User: The target is the Fe-S cluster assembly iron-binding protein IscA from Pseudonocardiaceae.

Target sequence: MLALTDAAADAITALTTQEGQQDNGGLRFSVQEDEQSGAALALTLAEQPESGDEVVKAEDGARVFLEAQAAELLSDKVLDVQPDDEGQLNFAIRDQD

Starting nanobody, numbered sequentially along the chain: QVQLVESGGGSVQAGGSLRLSCAASGKTSRILEYGWFRQAPGKEREGVAALLTLFGTTYYADSVKGRFTVSLDNAKNTVYLQMNSLKPEDTALYYCAAAKEAVLGRIAESDFDYWGQGTQVTVSA

In silico complex, binder last:
Amino acid sequence: MLALTDAAADAITALTTQEGQQDNGGLRFSVQEDEQSGAALALTLAEQPESGDEVVKAEDGARVFLEAQAAELLSDKVLDVQPDDEGQLNFAIRDQD
Amino acid sequence: QVQLVESGGGSVQAGGSLRLSCAASGKTSRILEYGWFRQAPGKEREGVAALLTLFGTTYYADSVKGRFTVSLDNAKNTVYLQMNSLKPEDTALYYCAAAKEAVLGRIAESDFDYWGQGTQVTVSA
């Protein structure tokens, strides 16, 4: 199951609140397939989960929605945030220890 | 709902540099990916560079890697493409694109929702 750091959960809550979606919204991961390039991970800001999504919920109420293929790809990963050189926080996907 | 206007195109000799700008307006808070594409005469439009706003991640086509840099100024909602060491084969109409869905690890035309009109870049030998 995808793990969320506290920092990632805080960032998701901020994004969903900014978009007025704090009640049911979250980050949604899915798999986009292309005939030439194969499968790639896709991300959208969703108002609610789709039917069959796995829901990862943090203590603060932040939500990540995972389409079945995305849930499999991210099952051993951590969603984190890291500051860039400008001090802006960016999401990152890394391996679990 | 999102408008994109490119600028900064022009003519330059091989080895030169240009910086393209793409001003985004409208409901830009929902944009999760920006991309640059180009189309040379008689060829299909191809991905050049992309930037994922939530990940700060950038991707480049192999043909431009190390020479082109994509960046975003969030305060101005403006995406830039810095093009260095330009070659005649970089001659094309360059398009800015934006998407409400970010796709990691690829630059594919079908992943983008909004498109600019393009700006011409001409590199002479």

All structures and effects discussed here are computed predictions, not measurements.

Is F55I deleterious to binding of the target?

Advisor: Yes, it is predicted to be deleterious. The binder's Phe55, in CDR2, nestles among the target's Phe29, Leu43, Phe91, Ala92 and Ile93. With isoleucine, no reliable binding arrangement emerges, which suggests that this hydrophobic patch needs the larger, flat ring.

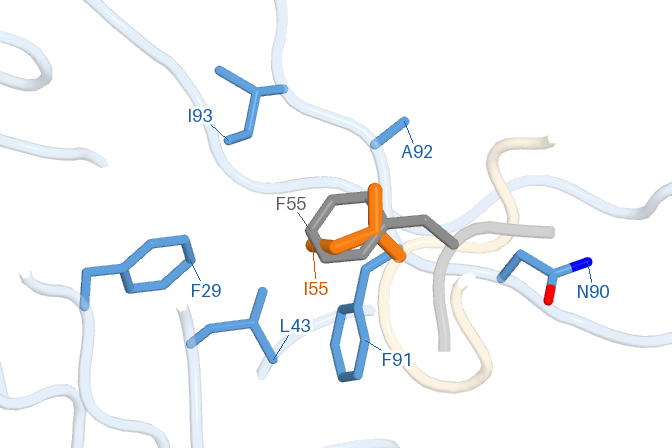
F55I near target Phe29, Leu43 and Phe91, with the old side chain gray, the new one orange and target residues blue. Only one of the repeated predictions is pictured each time, with dashes for its possible hydrogen bonds; the text goes by what most predictions agree on, which may be fewer bonds.

User: Would the L54F mutant outcompete the parent sequence, meaning the best design so far?

Advisor: No, it would be expected to lose. The binder's Leu54 rests against target Leu15 and Phe91 and forms a backbone hydrogen bond with Phe91. The mutant cannot be placed with confidence, perhaps because a rigid ring fits poorly in leucine's space.

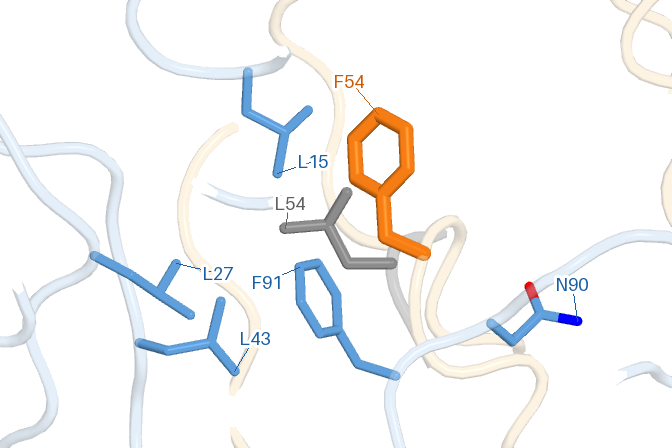
L54F beside target Leu15, Leu27 and Phe91.

User: Does E101K reduce the binder's affinity for the target?

Advisor: No, it greatly raises the predicted affinity. In CDR3, Glu101 hydrogen-bonds to target Gln32 and touches Ala42. Lysine lies against target Ala42 and Thr44, while the binder's Arg106 gains a salt bridge to target Asp34. A positive charge probably suits this acidic target better than a negative one. E101K joins the parent sequence.

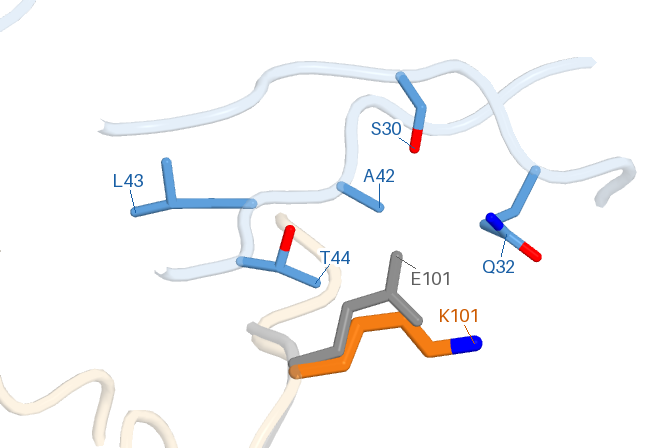
E101K with target Gln32, Ala42 and Thr44.

User: Is the mutant with T53I and A102I a stronger binder?

Advisor: No, it is predicted to be far weaker. Binder residue 53 only grazes target Asn90 either way. Ile102 keeps alanine's backbone hydrogen bond to target Leu43 and adds side-chain contact there, but the binder's Leu32, Phe55 and Lys101 all lose some packing. Bulk at 102 may push the surfaces apart, though this pair cannot isolate the cause.

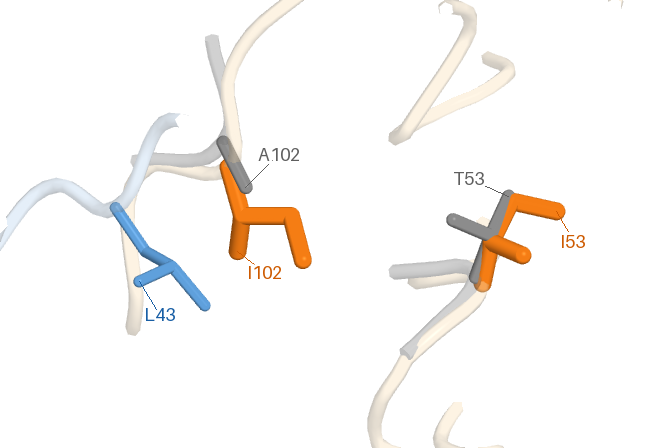
A102I and T53I, with target Leu43.

User: In the computational model, do R30Y and G56V together tighten or loosen the complex?

Advisor: They loosen the modelled complex. Arg30, in CDR1, forms a salt bridge with target Glu19, whereas tyrosine finds no lasting partner. The binder's Val56 sits more closely against target Asn90 than glycine does. The lost charge pair plausibly outweighs that gain, although either replacement could be responsible.

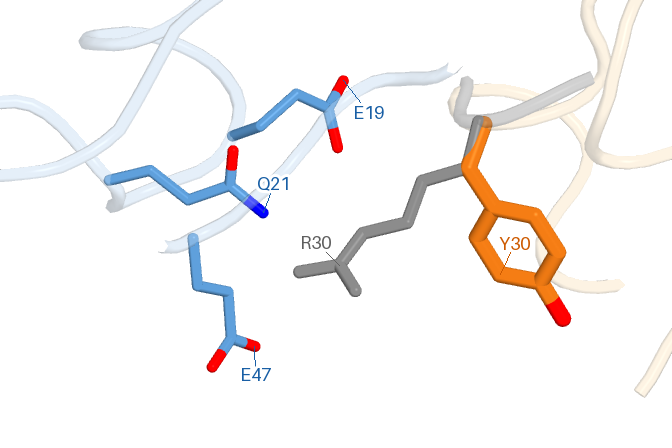
R30Y near target Glu19, Gln21 and Glu47.

User: Is combining S29L with K101R deleterious to binding?

Advisor: No, the pair is neutral in the prediction. The binder's Leu29 gives up serine's hydrogen bond to target Glu19. Arg101 only brushes target Gln32, Leu43 and Thr44, without lysine's closer packing. This hints that charge matters more at 101 than exact fit. Neither replacement is kept.

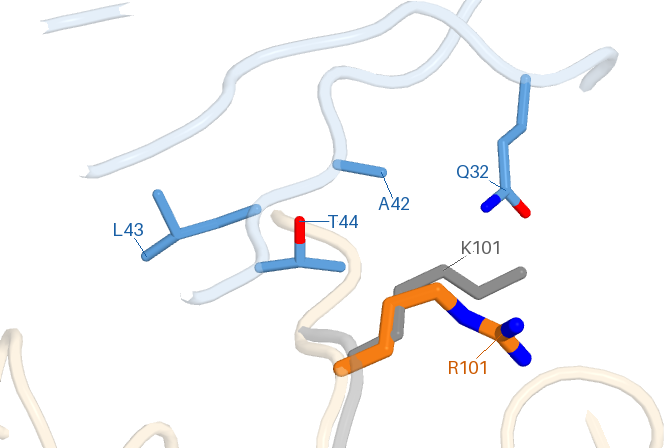
K101R with target Gln32, Ala42 and Thr44.

User: Would the L32S mutant outcompete the parent sequence for the target?

Advisor: No, by the prediction it would lose. The binder's Leu32 covers target Leu43 and Thr44. Serine hydrogen-bonds to Thr44, but the nanobody shifts, and although its Leu54 and Phe55 find new contacts, its Ser29 and Arg30 let go of target Glu19. Leucine's nonpolar bulk seems to help seat CDR1.

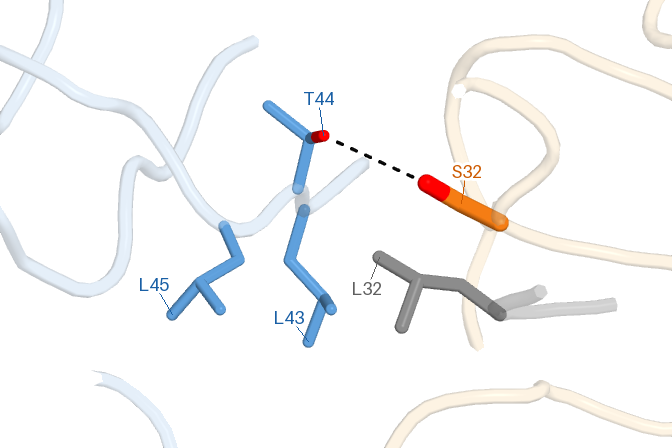
L32S beside target Leu43, Thr44 and Leu45.

User: Do R30D and A102M together reduce affinity?

Advisor: Yes, predicted affinity drops sharply. The binder's Asp30 cannot replace arginine's salt bridge to target Glu19 and may repel it. Met102 reaches target Leu43 and Phe91, but the binder moves, losing its Leu32 packing and the backbone bond from its Leu54 to target Phe91. A new salt bridge from binder Lys27 to target Glu19 does not make up the loss.

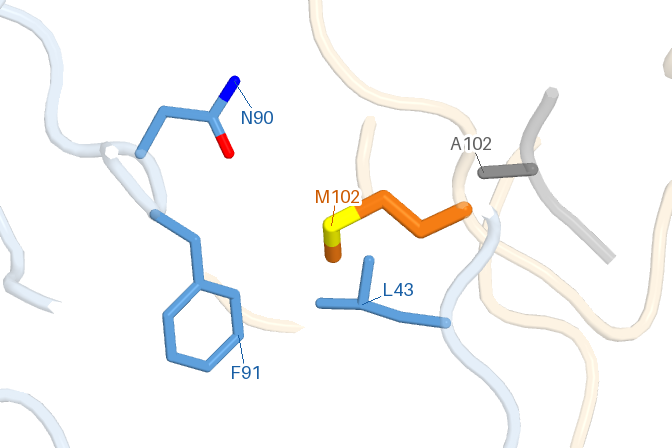
A102M with target Leu43, Asn90 and Phe91.

User: Is the mutant with A102M alone a stronger binder?

Advisor: No, it is computed to be much weaker, so this replacement is damaging by itself. Methionine keeps the backbone bond to target Leu43 and presses on Leu43 and Phe91. The binder again shifts, its Ser29 losing the bond to target Glu19 and its Leu32 leaving target Leu43. The longer side chain apparently makes room by displacing the binder.

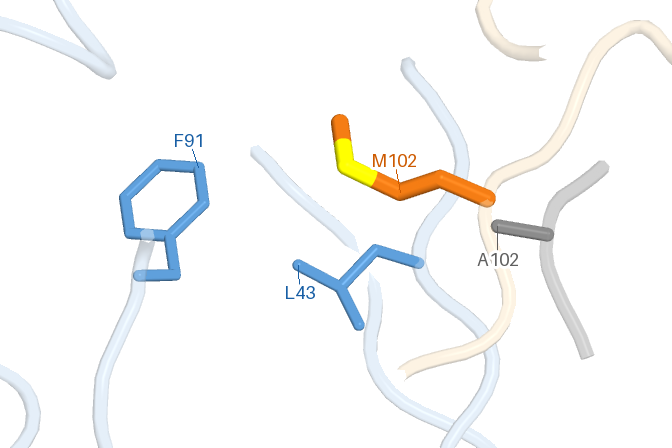
A102M beside target Leu43 and Phe91.

User: Does L32F together with A102M tighten or loosen the modelled complex?

Advisor: It loosens the modelled complex greatly. The binder's Phe32 meets target Leu45 instead of Leu43 and Thr44, and Met102 again contacts target Leu43 and Phe91. The repositioned binder loses hydrogen bonds to target Glu19 and Phe91. A larger residue at 32 does not rescue methionine at 102.

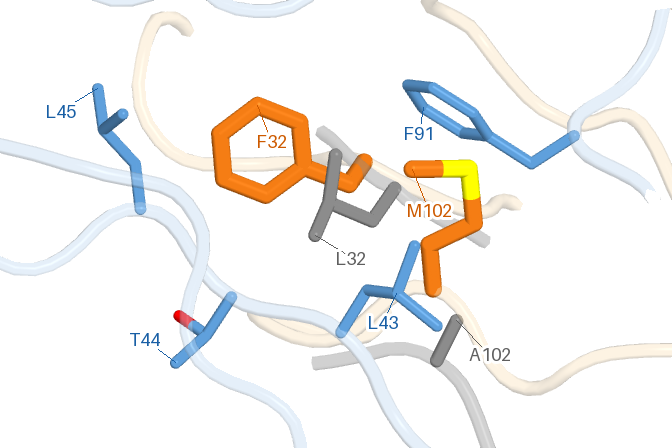
A102M and L32F with target Leu43, Thr44, Leu45 and Phe91.

User: Is K100T deleterious to binding?

Advisor: No, it is predicted to be neutral. Lysine and threonine both just skim target Leu43 and Thr44, so there seems to be little to gain or lose. The parent sequence keeps Lys100.

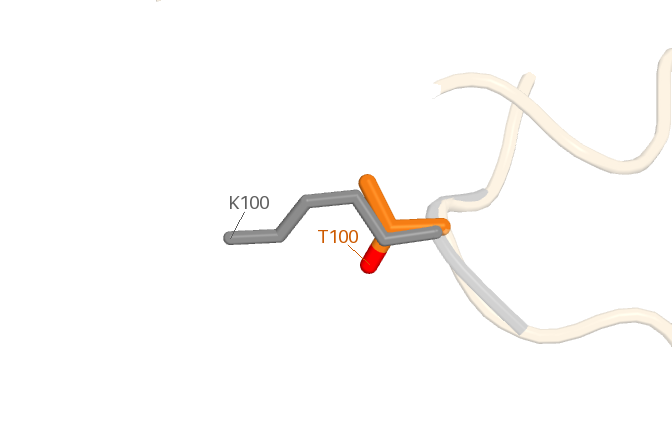
A close view of K100T.

User: Would a mutant carrying L54W and G56Y outcompete the parent sequence?

Advisor: No, it would be expected to lose by a wide margin. In the parent sequence, Leu54 fits against target Leu15 and Phe91, and Gly56 lies lightly by target Asn90. The mutant yields no dependable complex. Crowding by the large rings would agree with L54F, but their separate effects are unknown.

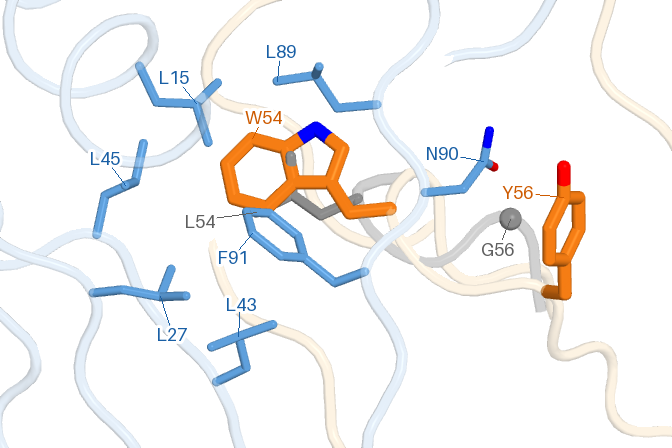
L54W and G56Y near target Leu15, Asn90 and Phe91.

User: Do F55V and K101Y together reduce the binder's affinity?

Advisor: Yes, the predicted reduction is large. No trustworthy arrangement remains, so only the old contacts offer clues. Valine removes the ring from the patch around target Phe29 and Phe91, and tyrosine removes the positive charge beside target Ala42 and Thr44. Both could contribute.

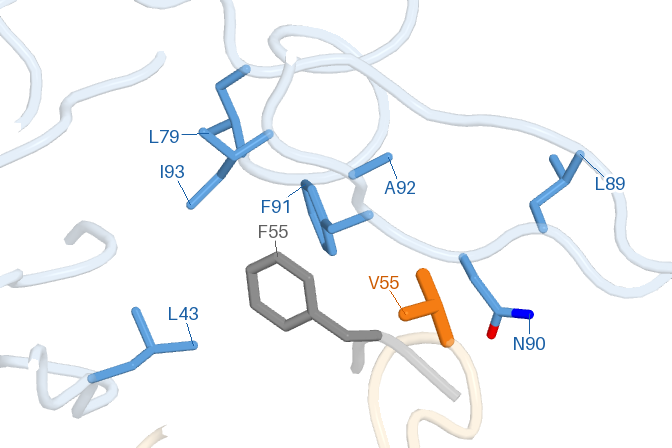
F55V laid onto the earlier design's pose, with target Leu43, Phe91 and Ile93.

User: Is the mutant with I31T and L54I a stronger binder?

Advisor: No, it is modelled as weaker. Binder residue 31 has no persistent target contact in either form. Ile54 preserves the backbone bond and packing with target Phe91 but trades target Leu15 for Leu43, while the binder's Lys101 gains contact with target Gln32. Leucine's shape may reach Leu15 better, though an indirect effect of I31T remains possible.

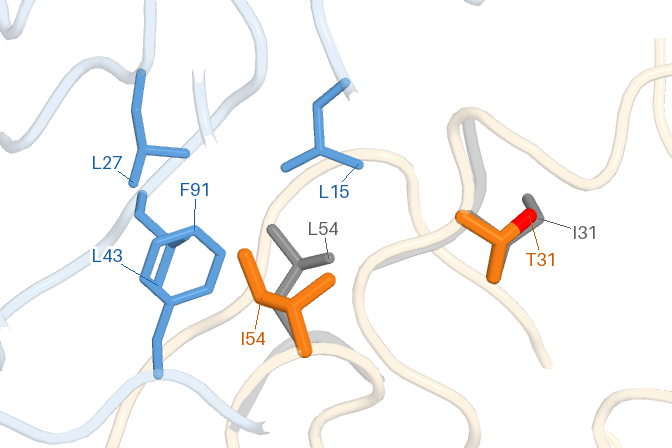
L54I and I31T with target Leu15, Leu43 and Phe91.

User: In the model, do L52V and L104F tighten or loosen the complex?

Advisor: They tighten the predicted complex. The binder's Phe104 retains leucine's backbone hydrogen bond and packing with target Leu41 and extends to target Leu43. Binder residue 52 makes no stable target contact before or after. Wider hydrophobic coverage is a plausible explanation, but L52V could help by adjusting the nanobody itself. Both enter the parent sequence.

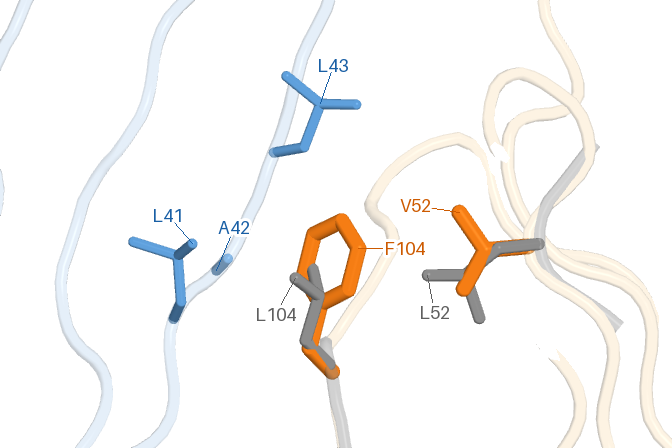
L104F and L52V with target Leu41, Ala42 and Leu43.

User: Is A102Y combined with R106M deleterious to binding?

Advisor: Yes, severely so in the prediction. The binder's Ala102 bonds to the backbone of target Leu43, while its Arg106 now only grazes target Gln32, Glu33 and Asp34. The mutant has no convincing docked position. Tyrosine crowding the strand would match the other enlargements at 102, although R106M is not tested alone.

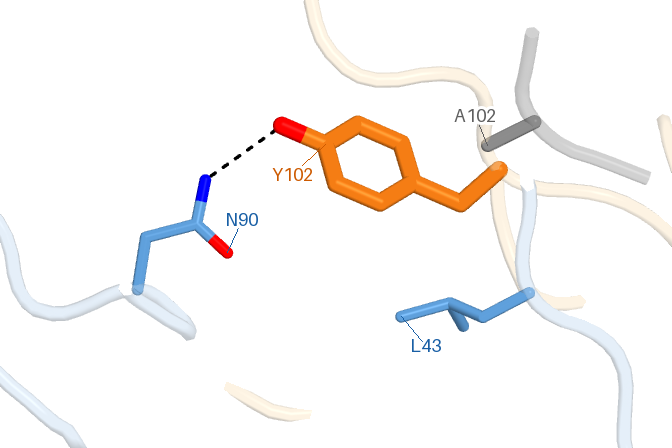
A102Y near target Leu43 and Asn90.

User: Would the K100D mutant outcompete the parent sequence?

Advisor: Plausibly not; they look evenly matched in the model. Aspartate has only faint contact with target Thr44, and the binder's Lys101 loses its packing against target Ala42. Even charge reversal is tolerated at 100, probably because this side chain hardly engages the target. It is not carried forward.

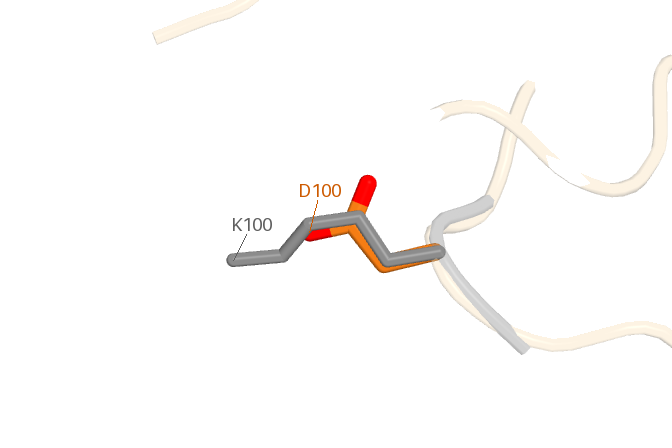
A close view of K100D.

User: Does R106K reduce affinity for the target?

Advisor: No, it leaves predicted affinity about as it is. Lysine forms a salt bridge with target Asp34 and leans on Ala40, whereas arginine makes only glancing contacts. The contacts do not explain why this brings no gain. The parent sequence retains Arg106.

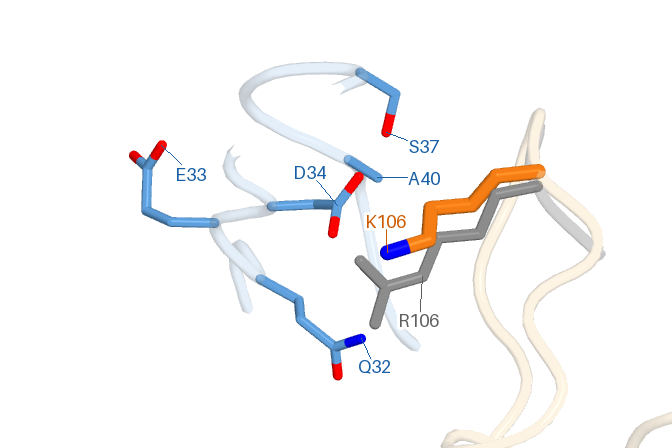
R106K with target Gln32, Glu33, Asp34 and Ala40.

User: Does K100T make a stronger binder now that the parent sequence includes L52V and L104F?

Advisor: No, it is expected to bind about as well. As before, either side chain makes only slight contact with target Leu43 and Thr44, and the replacement is not adopted.

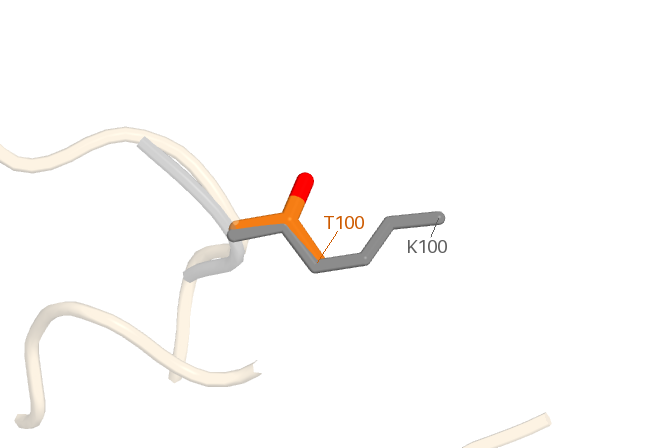
The binder's K100T replacement in close-up.

User: Which design is best overall, and what does this target want from a binder?

Advisor: The best carries L52V, E101K and L104F. It is predicted to bind far better than the starting nanobody, with a confidently modelled interface.

Final sequence: QVQLVESGGGSVQAGGSLRLSCAASGKTSRILEYGWFRQAPGKEREGVAALVTLFGTTYYADSVKGRFTVSLDNAKNTVYLQMNSLKPEDTALYYCAAAKKAVFGRIAESDFDYWGQGTQVTVSA

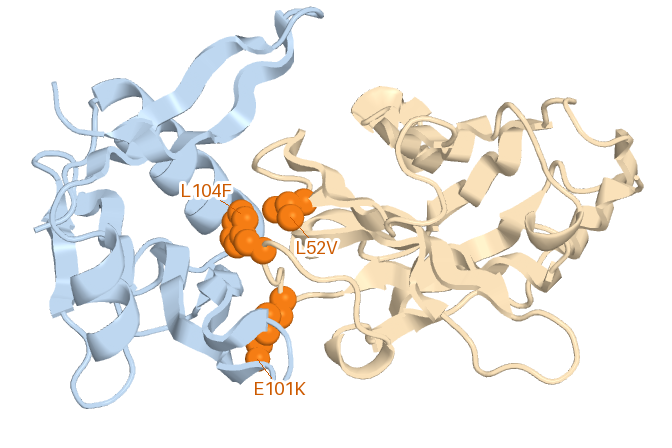
The whole final complex, with the target pale blue, the binder pale orange and side chains that differ from the start as orange spheres.

The predictions favor well-fitted hydrophobic side chains around the target's Leu43 and Phe91. That means an aromatic Phe55 in the patch lined by target Phe29, Leu79 and Ile93, Leu54 against target Leu15 and Phe91, and Leu32 over target Leu43 and Thr44. Binder Phe104, favored together with Val52, covers target Leu41 and Leu43. Backbone hydrogen bonds join binder positions 54, 102 and 104 to target Phe91, Leu43 and Leu41, respectively.

Around this core, the predictions favor a positive side chain at binder position 101 and probably Arg30 opposite target Glu19. Binder position 100 tolerates varied polar residues, and 106 accepts lysine or arginine.

They disfavor shrinking the binder's Phe55 or Leu32, reshaping its Leu54, placing glutamate at 101 and, especially, enlarging its Ala102, where added local contact appears to cost the fit of the wider interface.